YqfC is a sporulation protein from a Clostridia bacterium, and the chain used here may be just one domain of it. The site in question spans several strands and their adjoining loops, mixing hydrophobic side chains with charged ones.

The target sequence: MAKKKSRVAQKTRQLQEQVVDLLEMPQDVLLDLPKLTMTGRQKLLLENHRGIIEYGLTRVRVKTTAGQLTILGEELLLKNLKPGEMLVEGKISSVTIED

The starting binder, an antibody Fv: VH: EVQLQQSGPELVKPGASVKMSCKASGYIFTLYALHWVKQKPGQGLEWIGYIIPSSGKTKYNEKFKGKATLTSDKSSSTAYMELSSLTSEDSAVYYCARDSNLDYWGQGTLVTVSA VL: DIVMTQSPATLSVTPGDRVSLSCRASQSIGSLLHWYRQKSHESPRLLIKYATESLSGIPSRFSGSGSGSDFTLSINSVEPEDVGVYYCQNALTAPWTFGSGTKLEIK

None of these antibodies was made or assayed, so every structure and outcome below is a computed prediction. Binder residues carry H: for the heavy chain or L: for the light chain, and target residues have no prefix. Numbering runs sequentially along each chain, without an antibody numbering scheme.

In the starting model, the light chain covered Ile52, Glu54, Tyr55, Leu78 and Leu81, while the heavy chain reached Thr58, Glu74 and Glu75. Both chains met at Leu57, which lay against H:Ala33, H:Tyr50 and L:Trp96. Each candidate was built from the parent sequence, meaning the best design up to that point, and compared with it.

The first candidate carried L:L32K, and its predicted binding was far weaker. In CDR-L1, L:Leu32 had rested against Tyr55, Leu78 and Leu81, a largely hydrophobic patch. With lysine there, the complex could not be modelled reliably. A likely reason is that burying a charge costs it its surrounding water, and these neighbors offer no opposite charge in return.

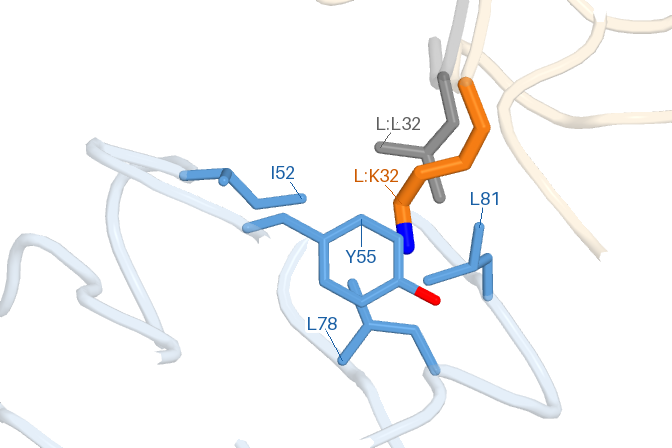
L:L32K laid onto the parent's pose near Ile52, Tyr55, Leu78 and Leu81, with the old side chain in gray, the new one in orange and target residues in blue. Dashes in these pictures mark polar contacts in a single prediction; the text follows the consensus of the predictions, so the two can differ.

H:K57T, in CDR-H2, scored above the parent and became the new parent sequence. The lysine had formed a salt bridge with Glu74, whereas the threonine sat against Glu75. H:Ile52 also gained contact with Glu74, and L:Leu32 with the target's Ile52. Exposed salt bridges often contribute little, because water competes for both charges, so the closer fit of a short side chain may have been worth more.

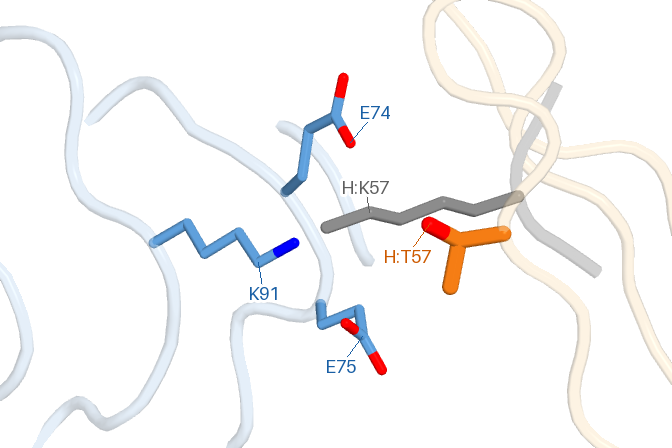
H:K57T with target residues Glu74, Glu75 and Lys91.

In the same loop, H:I52Y was expected to hurt binding badly. The isoleucine had been tucked against Glu74 and Glu75, and the tyrosine variant yielded no dependable binding pose. The space beside those glutamates may suit a compact, branched side chain better than a long, rigid ring.

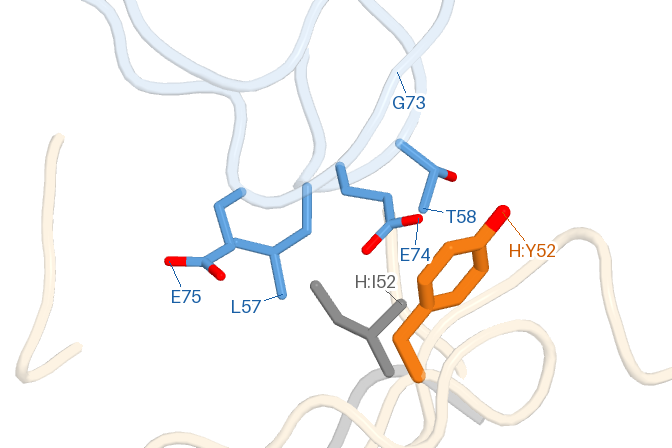
H:I52Y with Leu57, Thr58, Gly73, Glu74 and Glu75.

With H:L31I, in CDR-H1, predicted binding was essentially unchanged, and the leucine stayed. It had made backbone hydrogen bonds to Thr58 and Arg59, and isoleucine kept the one to Thr58. Since this position worked through its main chain, the shape of the side chain probably mattered little.

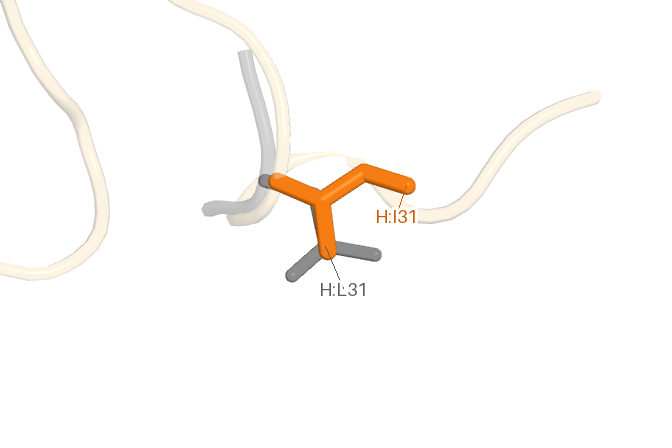
H:L31I, with no target residue near enough to be drawn.

Next door, H:Y32R scored far below the parent. The tyrosine had lain against Arg59, and no convincing complex emerged once it was replaced. An aromatic ring is a good partner for arginine's flat, positive head group. A second arginine would give up that pairing and could add repulsion.

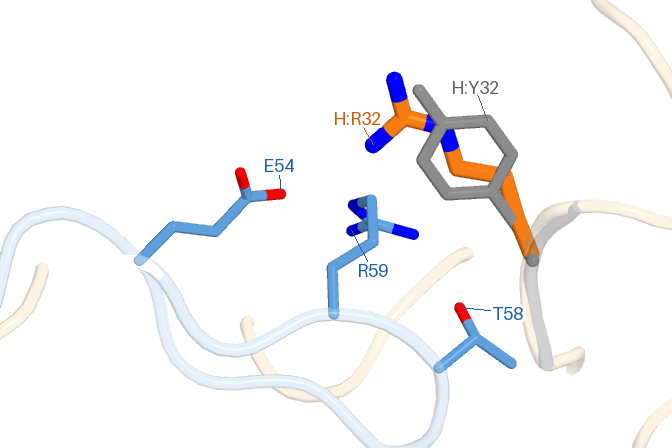
H:Y32R laid onto the parent's pose, with Glu54, Thr58 and Arg59.

The combination H:L31A/H:S55Y/L:G30L had weaker predicted binding. H:Ala31 kept the backbone hydrogen bonds to Thr58 and Arg59. In CDR-H2, H:Tyr55 leaned on Glu74 where the serine had hydrogen-bonded to it, and in CDR-L1, L:Leu30 pressed against Leu81, which the glycine had only grazed. Losing the serine's bond is a plausible cost, but the mutations were not separated, so none can be singled out.

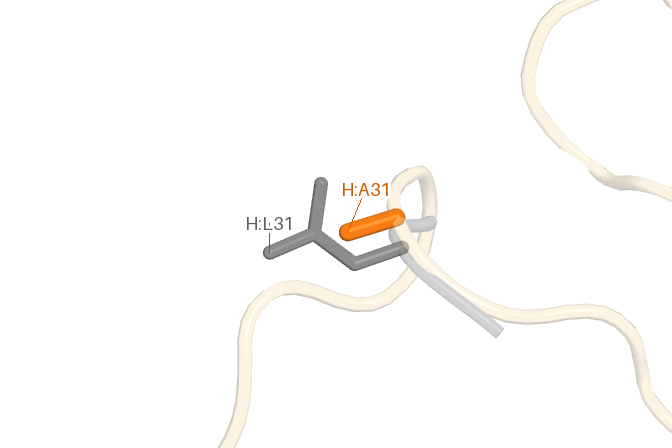
The H:L31A mutation, with no target residue close enough to appear.

H:Y50F made predicted binding much weaker. This CDR-H2 tyrosine had packed against Leu57, and although phenylalanine lacks only the hydroxyl, the variant could not be placed on the target with confidence. The hydroxyl had bonded to Glu75 in the starting model, which hints at a polar role. That bond was not seen in the current parent, however, so the contacts do not fully explain the loss.

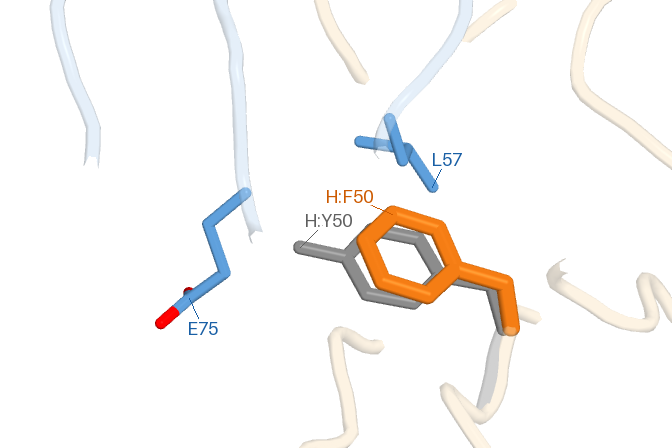
H:Y50F laid onto the parent's pose beside Leu57 and Glu75.

Another candidate, H:Y32G/H:Y50R/L:A91P, fell far below the parent in score. It removed the rings that had met Arg59 and Leu57, and put a proline into CDR-L3 where the alanine had only brushed Tyr55. No trustworthy pose remained. Either lost ring could account for that, as could proline's constraint on the backbone.

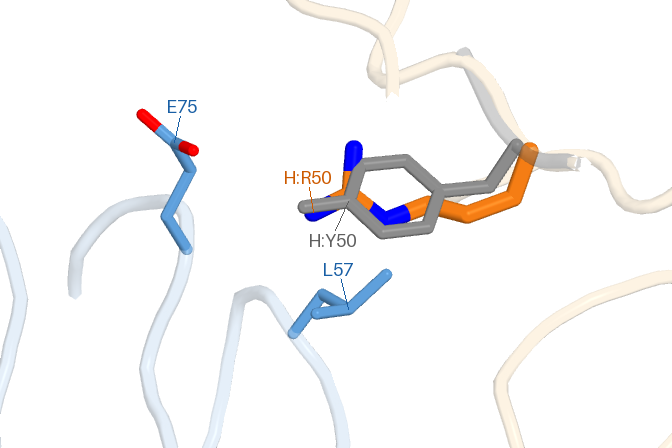
The H:Y50R mutation laid onto the parent's pose, with Leu57 and Glu75.

In CDR-H3, H:S100T scored level with the parent and was not kept. The serine had hydrogen-bonded to the backbone of Leu57, while threonine made only glancing contact with Tyr55, Gly56 and Leu57. That bond apparently added little overall.

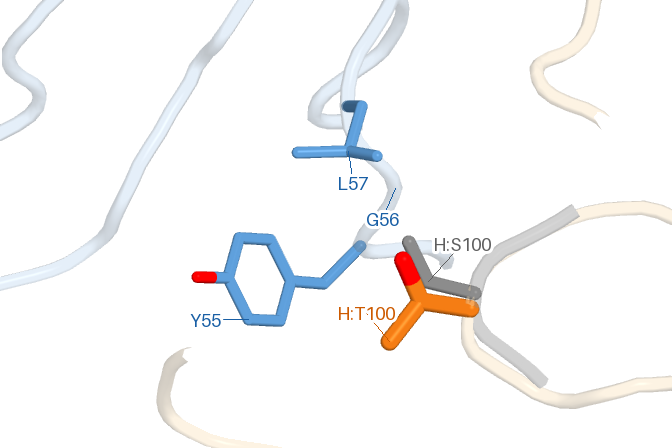
H:S100T with Tyr55, Gly56 and Leu57.

For H:D99Y, also in CDR-H3, predicted binding was far weaker. The aspartate had been in a mixed environment, forming a salt bridge with Arg59 while lying close to the like charge of Glu54. Tyrosine would remove that repulsion, but the variant had no reliable pose. Losing the negative charge, adding bulk in a tight spot, or both may have outweighed any relief.

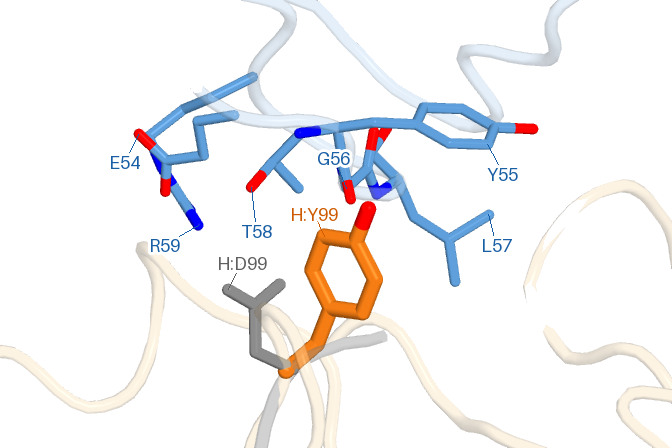
H:D99Y laid onto the parent's pose, with the target stretch from Glu54 to Arg59.

L:Y50R, in CDR-L2, was expected to hurt binding. The tyrosine had rested on Glu54 and hydrogen-bonded to the backbone of Tyr55. Arginine instead touched Ile52 and bonded to the backbone of Ile53, forming no salt bridge with Glu54. Elsewhere, H:Asp99 left the vicinity of Glu54, settled against Gly56 and Leu57 and bonded to the Leu57 backbone, while L:Leu32 lost touch with Ile52. The flat ring seems to have fitted this strand better than a flexible, charged chain.

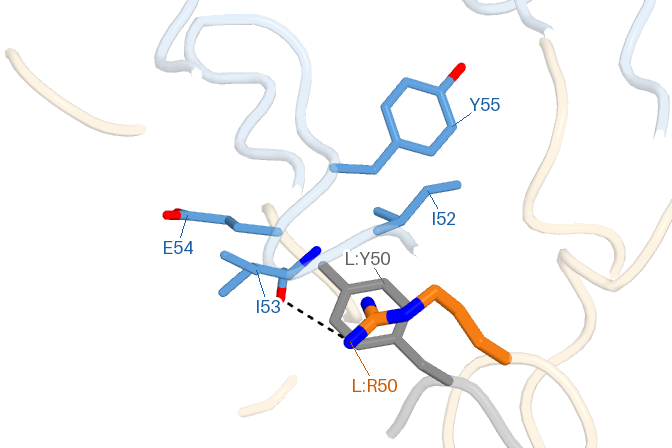
L:Y50R with Ile52, Ile53, Glu54 and Tyr55.

With H:N101Y, predicted binding was stronger, and this candidate became the parent sequence. The CDR-H3 asparagine had made no lasting contact with the target, but tyrosine reached Glu54 and packed against it. H:Asp99 again shed its closeness to Glu54 and engaged Gly56 and Leu57, and L:Leu32 again lost Ile52. Because the same rearrangement had accompanied L:Y50R, the new ring contact is the likelier source of the gain.

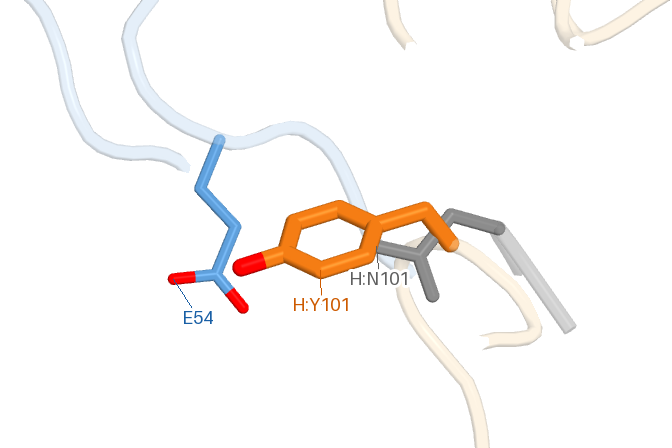
H:N101Y beside Glu54.

H:D99N/H:Y101F/L:L92I scored far below this new parent. H:Asp99 had been lying against Gly56 and Leu57 and bonding to the Leu57 backbone, H:Tyr101 had covered Glu54, and L:Leu92 in CDR-L3 had made a backbone hydrogen bond to Tyr55. The variant gave no credible complex. Each swap looks conservative, yet together they removed a charge and a hydroxyl and moved a branch point next to the backbone. Which mattered most is unknown.

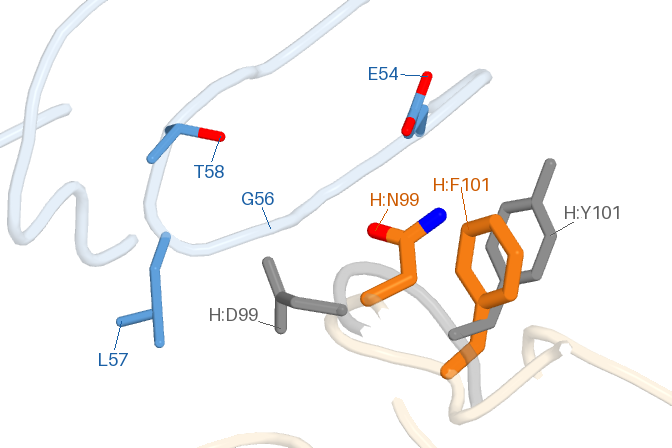
H:D99N and H:Y101F laid onto the parent's pose, with Glu54, Gly56, Leu57 and Thr58.

The combination H:I28T/H:L31S/H:L102F was expected to help binding and was adopted as the parent sequence. H:Ser31 made backbone hydrogen bonds to Thr58 and Arg59, where the leucine in the preceding parent reached only Thr58. Neither H:28 in CDR-H1 nor H:102 in CDR-H3 held a steady contact with the target, before or after. The contacts explain little here, and the benefit belongs to the set, perhaps through subtle changes in loop shape.

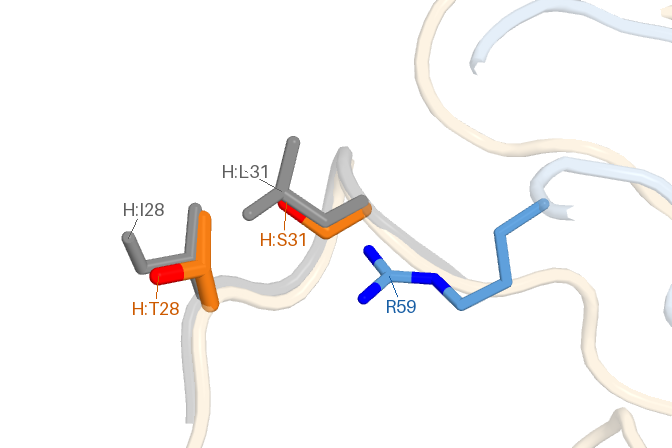
H:L31S and H:I28T, shown with Arg59.

H:S100G left predicted binding about where it was, so serine remained. In this parent, the serine touched Glu54 and hydrogen-bonded to it, whereas glycine just skimmed Glu54, Tyr55 and Gly56. As with threonine earlier, giving up a visible hydrogen bond carried no clear cost, suggesting a tolerant position.

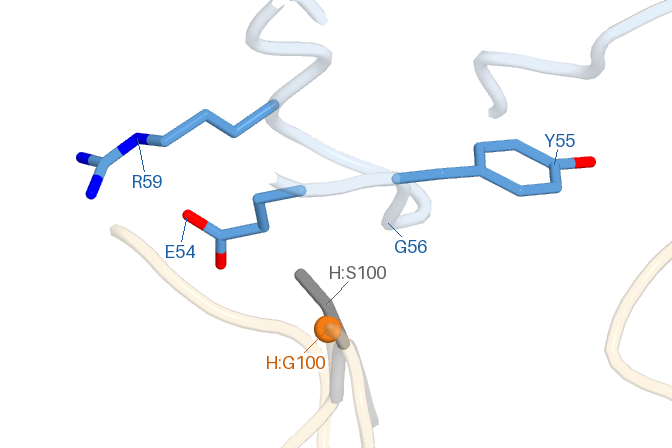
H:S100G with Glu54, Tyr55, Gly56 and Arg59.

H:Y50Q scored far below the parent. The tyrosine had still been packed against Leu57, and glutamine left the model without a dependable pose. Phenylalanine had offered a ring without a polar tip, and glutamine offered a polar tip without a ring. A reasonable inference is that this position needs both.

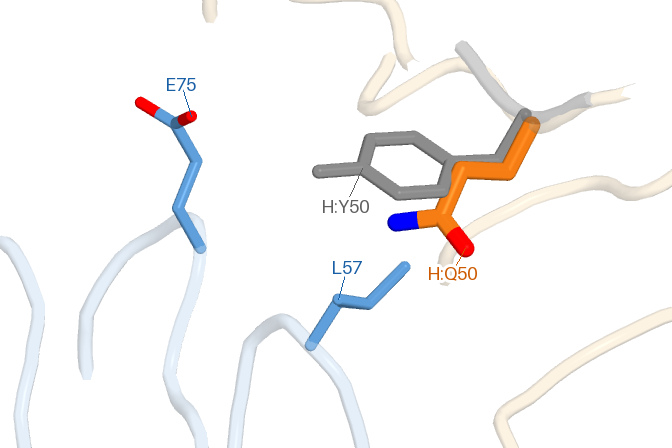
H:Y50Q laid onto the parent's pose next to Leu57 and Glu75.

The best design overall carried H:I28T/H:L31S/H:K57T/H:N101Y/H:L102F, with the light chain unchanged. It scored far above the starting antibody, and its interface was modelled with confidence.

The final sequence: VH: EVQLQQSGPELVKPGASVKMSCKASGYTFTSYALHWVKQKPGQGLEWIGYIIPSSGTTKYNEKFKGKATLTSDKSSSTAYMELSSLTSEDSAVYYCARDSYFDYWGQGTLVTVSA VL: DIVMTQSPATLSVTPGDRVSLSCRASQSIGSLLHWYRQKSHESPRLLIKYATESLSGIPSRFSGSGSGSDFTLSINSVEPEDVGVYYCQNALTAPWTFGSGTKLEIK

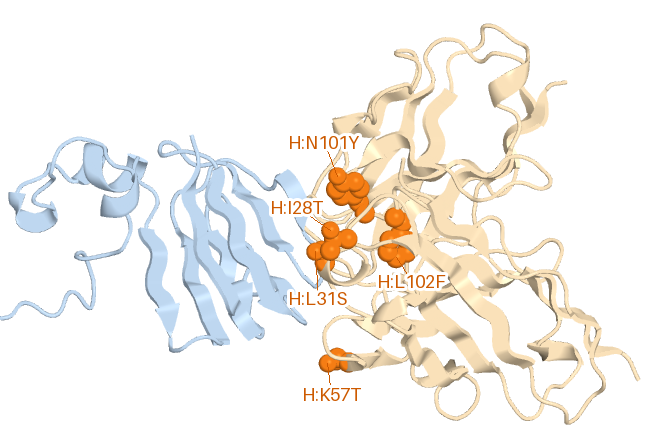
The whole final complex, with the target in pale blue, the binder in pale orange and the side chains that differ from the start as orange spheres.

For this target, the predictions favor a binder that encloses Leu57 with H:Ala33, H:Tyr50 and L:Trp96, and keeps a hydrophobic residue such as L:Leu32 against Ile52, Tyr55 and Leu81. They favor tyrosines over the central charged residues, with H:Tyr32 on Arg59, and H:Tyr101 and L:Tyr50 on Glu54. Aspartate is preferred at H:99, beside Gly56 and the Leu57 backbone. Around Glu74 and Glu75, compact, uncharged side chains fared best: H:Ile52 and H:Thr57 for packing, with H:Ser54 and H:Ser55 supplying hydrogen bonds. There appears to be more freedom at H:31, which bonds through its backbone, and among small residues at H:100.

The predictions argue against putting a positive charge at L:32, L:50 or H:32, crowding H:52 or H:99 with a ring, or replacing H:Tyr50, even with phenylalanine. Although the site carries several glutamates, the models favored close-fitting, uncharged side chains against them over lysine or arginine.